# Side-chain swaps in a minibinder for a KTSC domain protein

The surface this binder covers belongs to a bacterial KTSC domain-containing protein. It spans a glycine-bearing helix, strands with aromatic side chains, and loops rich in serine. The binder, 92 residues long, meets it mainly with its second helix.

Target sequence: MIRDHVVSSCLRSVGHDAEADVLEIEFVSGAVYRYTAVPRRVHRELLGASSLGGYFNREIRGRYAYRRSA

Starting binder: MSERRRRRRIQFRIRLRRVRRLLRQLERVVRHARHHGLLHNPAVAAIINELMDAIYQIIFEEMMLLEEDEEDHEEEREELERLLRRVSRYEN

This is the structural model for those sequences.
Amino acid sequence: MIRDHVVSSCLRSVGHDAEADVLEIEFVSGAVYRYTAVPRRVHRELLGASSLGGYFNREIRGRYAYRRSA
Amino acid sequence: MSERRRRRRIQFRIRLRRVRRLLRQLERVVRHARHHGLLHNPAVAAIINELMDAIYQIIFEEMMLLEEDEEDHEEEREELERLLRRVSRYEN
Repeated sequence: MIRDHVVSSCLRSVGHDAEADVLEIEFVSGAVYRYTAVPRRVHRELLGASSLGGYFNREIRGRYAYRRSA
Repeated sequence: MSERRRRRRIQFRIRLRRVRRLLRQLERVVRHARHHGLLHNPAVAAIINELMDAIYQIIFEEMMLLEEDEEDHEEEREELERLLRRVSRYEN
């Protein structure tokens, strides 16, 4: 999965695999998490948010199954 | 075993002190911006969002560490949730 760097104090990079509906988030700490069953719309909305951490808190955290991959 | 637990508690408290310091910074910046009518200024908004993201980063990492730890951390989770509510008040 290809991740693109973002401008954020919270997130370092974000990617989405549309075939698998997997969102992958690298936090600035270096931790990487994979969220499953995440539609492409959520990926686009995250990238367009004024606060990526805020969007993650409201729309992603606690809404999708996830696991740490790194 | 008890040394690992003690180190986690110390690290948790250190990170929460940093969160509280960043929150005070955020609150001062917002108060100043509101007083001067600058809340919608793009440069000021970027500073506010950067502070919020820095706070979110620390809180999210601590929450994930607590979830990976199978011990009961109810008080720590509640403290982090209270801090999340405080920072979220400044979202646009």

Every structure and outcome here comes from a model's prediction, and none from an experiment. Each variant is compared with the working design, the best one up to that point.

## Asn49 to Asp, Glu81 to Ser

Q: A quick check on swapping the binder's Asn49 to Asp and Glu81 to Ser: gain, loss or wash?

A: A predicted loss. Asn49 rests against target Ser50, and Glu81 forms a salt bridge with target Arg61. Serine cannot supply that charge pairing, but the variant has no reliable placement on the target, and either swap could be responsible.

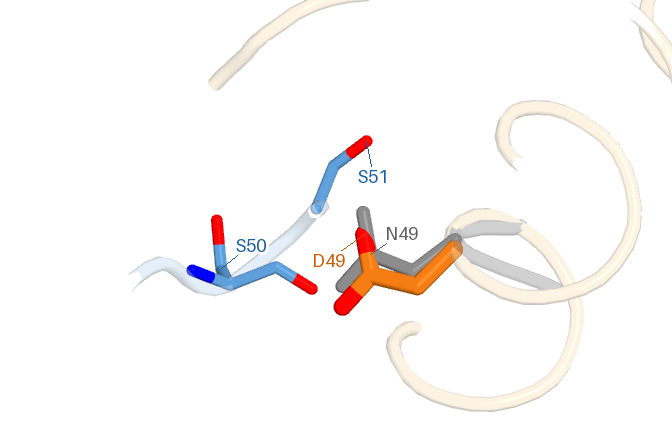
Asn49 to Asp, overlaid on the earlier pose near target Ser50 and Ser51, with the old side chain gray, the new one orange and target residues blue. The close-ups each come from a single predicted structure, whose polar contacts are dashed; the description keeps to bonds found in a majority of the models.

## Leu84 to Trp

Q: Does changing Leu84 to Trp help or hurt binding?

A: It is predicted to hurt. Leu84, on the binder's third helix, lies against target Asn57. With tryptophan no dependable pose emerges, perhaps because the large ring lacks room.

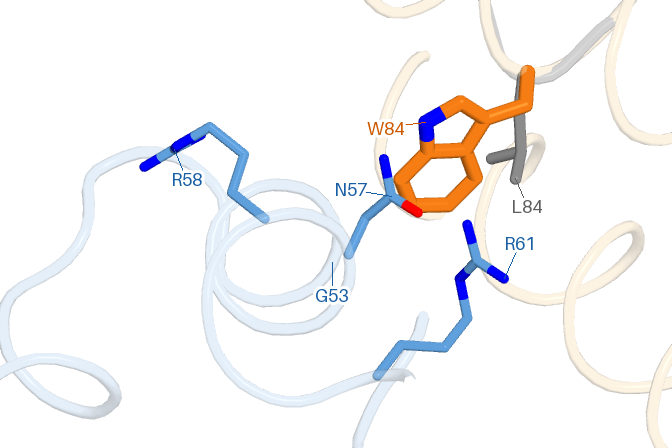
Leu84 to Trp, overlaid on the earlier pose beside target Asn57, Arg58 and Arg61.

## His35 to Arg

Q: Does His35 to Arg leave binding intact?

A: Yes, predicted binding is essentially untouched. This position is on the binder's first helix, and neither side chain makes lasting contact with the target. The working design keeps histidine.

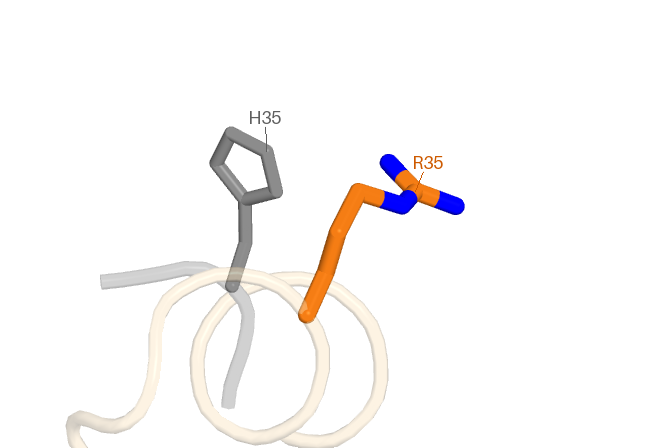
His35 to Arg, with no target residue near enough to draw.

## Phe60 to Met, Glu91 to Arg

Q: How would binding shift with Phe60 to Met and Glu91 to Arg?

A: It is expected to weaken. Phe60 nestles among target Cys10, Gly53, Phe56 and Asn57, while Glu91, in the binder's tail, pairs with target Arg58. The variant cannot be placed with confidence. Losing the ring and bringing like charges together are both plausible causes.

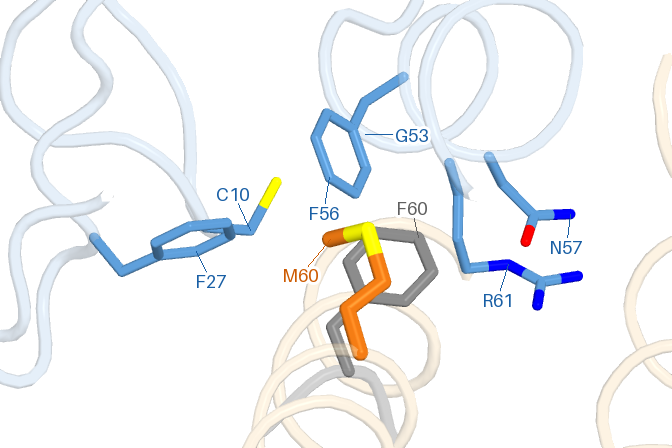
Phe60 to Met among target Cys10, Gly53, Phe56 and Asn57.

## Asn49 to Gly, Phe60 to Tyr

Q: Would Asn49 to Gly with Phe60 to Tyr bind any differently?

A: Yes, more weakly in the prediction, with no trustworthy pose. Glycine removes the side chain that meets target Ser50 and tends to loosen helices. Tyrosine adds a hydroxyl that the site around target Cys10 and Phe56 may not accommodate. Their effects cannot be separated.

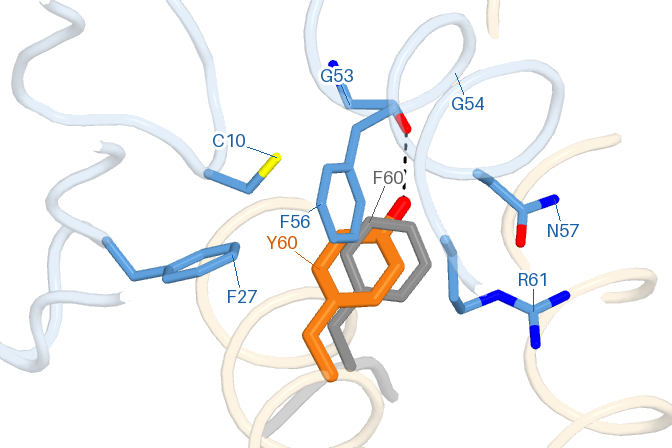
Phe60 to Tyr among target Cys10, Phe27, Gly53 and Phe56.

## Glu91 to Asp

Q: Is Glu91 to Asp a gain, a loss or a wash?

A: A computed wash. The shorter acid no longer lies along target Arg58, but it keeps the salt bridge and still touches target Gly54. Charge seems to matter more than length here. Glu91 stays for now.

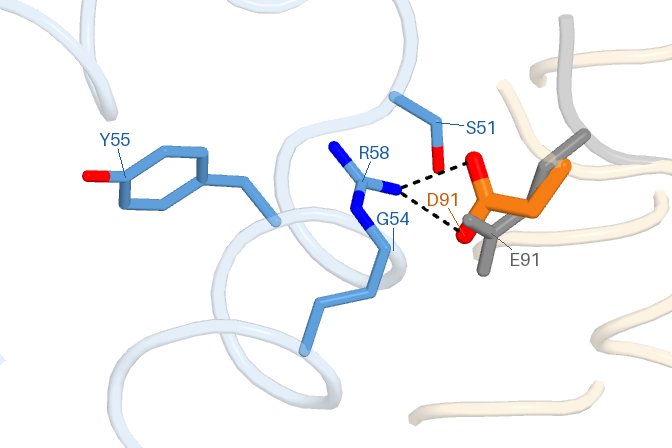
Glu91 to Asp near target Gly54 and Arg58.

## Ala54 to Gln, Gln57 to Ala

Q: Do Ala54 to Gln and Gln57 to Ala hurt or help?

A: They are predicted to help greatly, and both enter the working design. Binder position 54 only grazes target Ser9, before and after. Ala57 keeps the contact with target Cys10 but gives up Val28, and binder Glu50 gains a hydrogen bond to Ser9. A smaller residue at 57 may let the helix settle against this loop, though neither swap is tested alone.

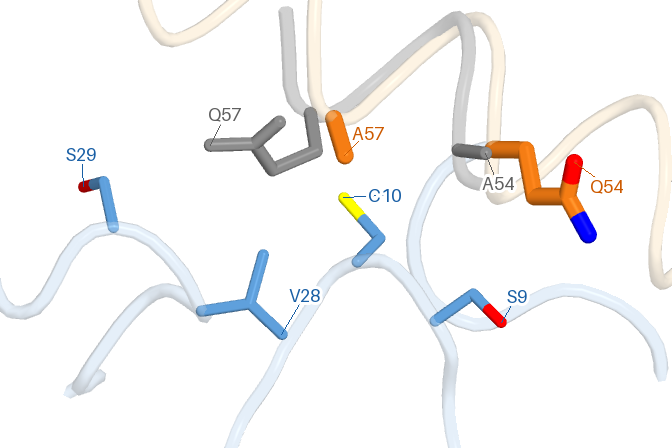
Gln57 to Ala and Ala54 to Gln beside target Ser9, Cys10 and Val28.

## Glu50 to Ser

Q: Does binding survive Glu50 to Ser intact?

A: No, the model has it badly impaired. Serine hydrogen-bonds to target Ser9 just as glutamate does, so the contacts do not explain the drop. The negative charge may matter.

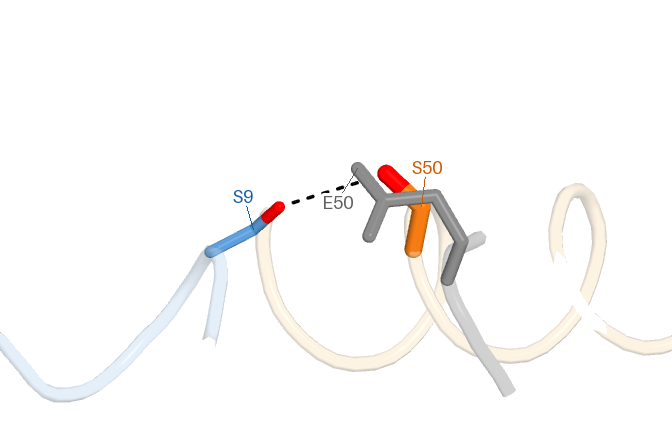
Glu50 to Ser next to target Ser9.

## Met52 to Tyr, Glu67 to Asp

Q: Which way would binding move with Met52 to Tyr and Glu67 to Asp?

A: It is expected to weaken sharply. Met52 has no regular partner on the target, and Tyr52 just brushes target Ser51. Asp67 loses the hydrogen bond that glutamate makes to target Tyr66. Which change accounts for the fall is unresolved.

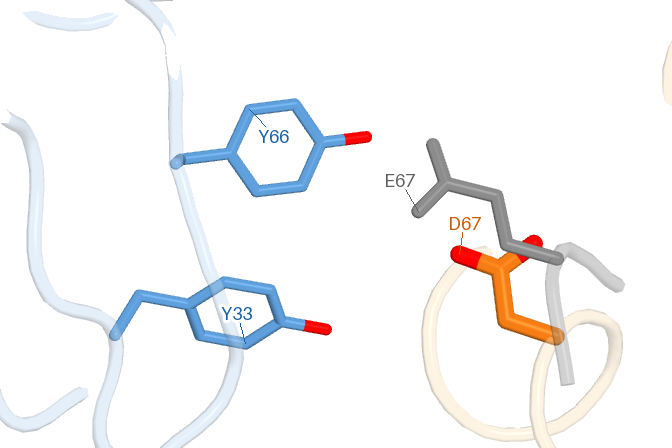
Glu67 to Asp near target Tyr33 and Tyr66.

## Met64 to Phe

Q: Would Met64 to Phe make the binder hold the target any differently?

A: Yes, more strongly by prediction, so Phe64 joins the working design. Both side chains sit against Phe27 and Tyr33 on the target's strands. A flat, rigid ring probably fits this aromatic patch better than flexible methionine does.

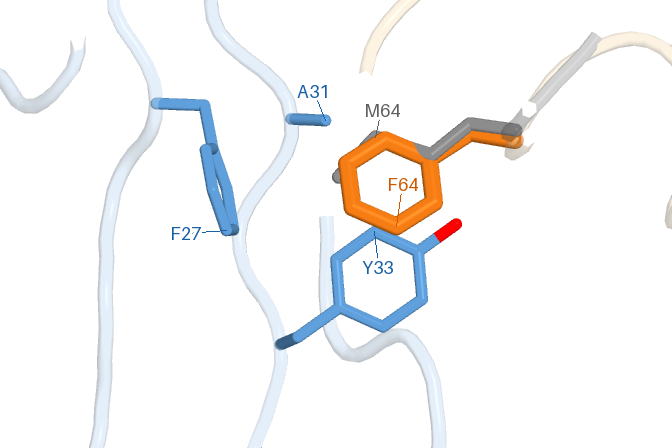
Met64 to Phe beside target Phe27 and Tyr33.

## Phe64 to Leu, Glu68 to Leu

Q: Phe64 to Leu together with Glu68 to Leu: gain, loss or wash?

A: A large predicted loss. Leu64 still meets target Phe27 and Tyr33, but without a ring. Leu68 touches target Arg68 yet cannot form glutamate's salt bridge with it. This variant alone cannot apportion the loss.

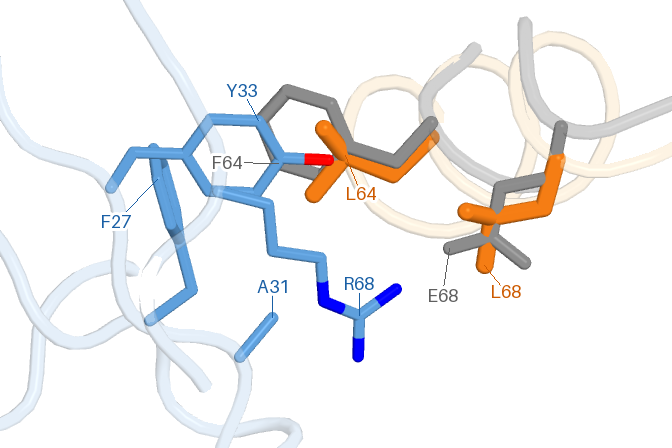
Phe64 to Leu and Glu68 to Leu near target Phe27, Tyr33 and Arg68.

## Gln54 to Ser

Q: Does Gln54 to Ser help binding or hurt it?

A: Neither, in the model. Both residues only skim target Ser9. Binder Glu50 loses its hydrogen bond to Ser9 at no evident cost, which suggests that neither this bond nor the glutamine is essential. Gln54 stays.

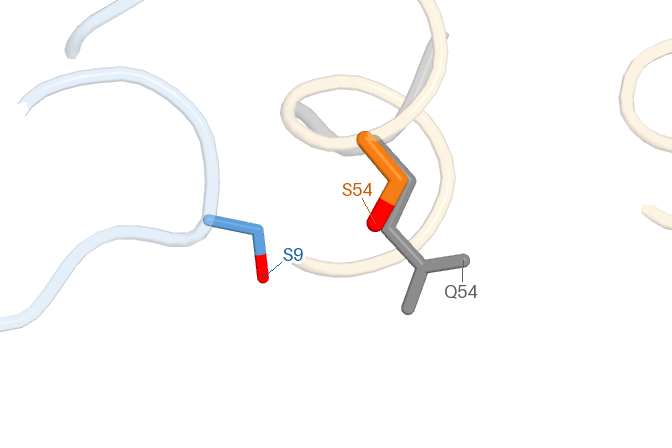
Gln54 to Ser next to target Ser9.

## Phe64 to Leu

Q: Does Phe64 to Leu on its own leave binding intact?

A: No, predicted binding falls steeply. The partners are still target Phe27 and Tyr33, so hydrophobic contact alone seems insufficient, and branched leucine probably covers them less well. This swap could explain the earlier paired loss, which leaves the value of binder Glu68 open.

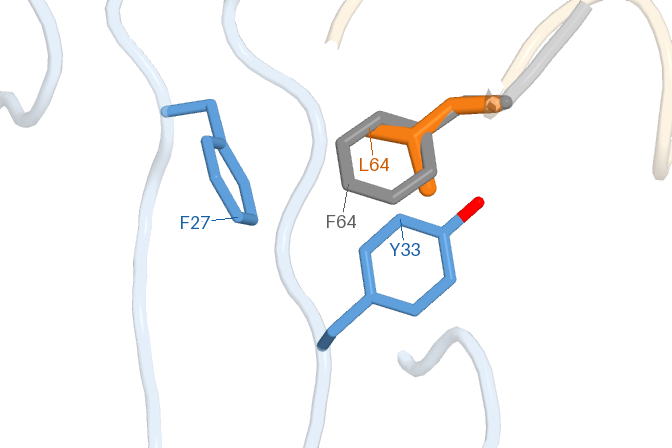
Phe64 to Leu beside target Phe27 and Tyr33.

## Asp53 to Phe, Glu61 to Tyr

Q: How would binding respond to Asp53 to Phe and Glu61 to Tyr?

A: It is expected to weaken greatly, and no credible pose remains. Asp53 hydrogen-bonds to target Ser8, Ser51 and the backbone of Gly53, while Glu61 leans on target Ser29. Phenylalanine cannot make those bonds and may crowd the site, though Tyr61 could also contribute.

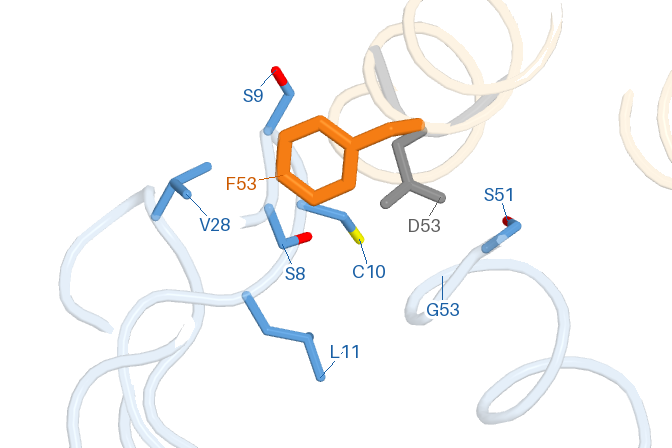
Asp53 to Phe, overlaid on the earlier pose among target Ser8, Cys10, Ser51 and Gly53.

## Glu50 to Asp, Glu91 to Asp

Q: Would Glu50 to Asp with Glu91 to Asp bind any differently?

A: Yes, more strongly in the prediction, and both are carried forward. Asp50 keeps the hydrogen bond to target Ser9, Asp91 keeps the salt bridge to target Arg58, and binder Phe64 now also reaches target Tyr66. Asp91 alone was neutral in an earlier design, which hints at Asp50 without isolating it.

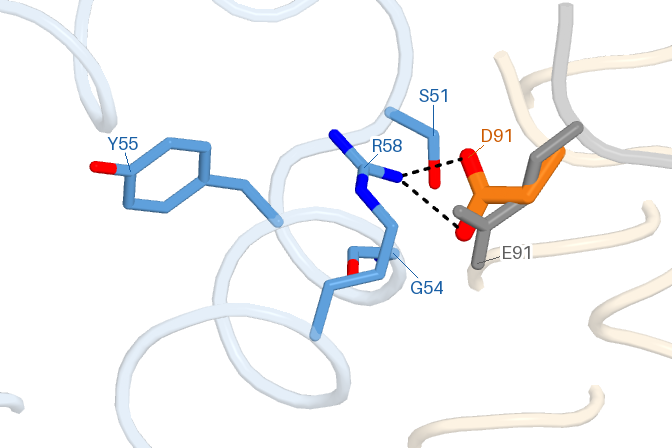
Glu91 to Asp near target Gly54 and Arg58.

## Glu67 to Met, Glu81 to Asp

Q: What of Glu67 to Met with Glu81 to Asp: gain, loss or wash?

A: A predicted wash, so neither is kept. Met67 trades the hydrogen bond with target Tyr66 for a glancing touch, suggesting that bond is dispensable. Glu81 by now has no stable target contact, and Asp81 makes none either.

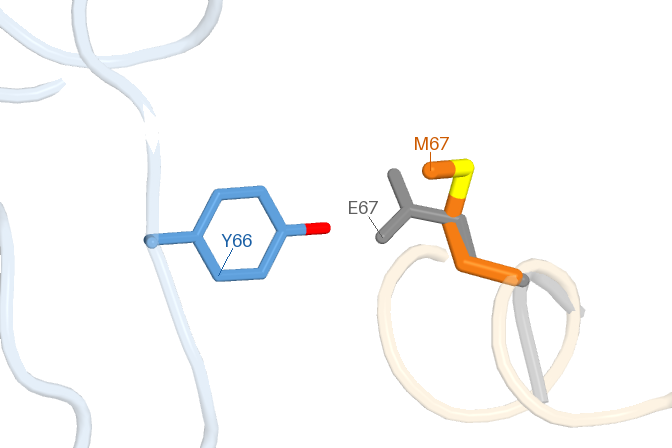
Glu67 to Met beside target Tyr66.

## What this target wants from a binder

The best design overall carries Asp50, Gln54, Ala57, Phe64 and Asp91. It is predicted to bind far better than the start, with a confidently modelled interface.

Final binder: MSERRRRRRIQFRIRLRRVRRLLRQLERVVRHARHHGLLHNPAVAAIINDLMDQIYAIIFEEMFLLEEDEEDHEEEREELERLLRRVSRYDN

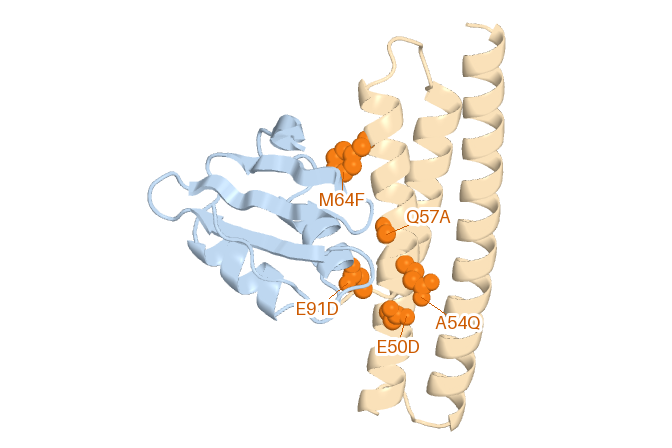
The final complex, with the target pale blue, the binder pale orange and the side chains that differ from the start as orange spheres.

The predictions favor a second helix that presents phenylalanine at binder position 64, against target Phe27, Tyr33 and Tyr66, and at 60, against target Cys10, Gly53 and Phe56. The evidence at 64 is direct, whereas 60 changes only in paired swaps. Binder Tyr56 and Leu84 add contact with the target's helix.

Around the serine loops, the predictions favor aspartates at binder positions 50 and 53, and alanine at 57 alongside glutamine or serine at 54, though much of this also rests on paired swaps. Acids at binder positions 68 and 91 complement target Arg68 and Arg58. Positions 35, 67 and 81 tolerate some change.

The models argue against leucine at 64, serine at 50 and tryptophan at 84, each harmful alone. More tentatively, they argue against a bulky ring at 53, a positive charge at 91, and replacing Asn49 or Phe60.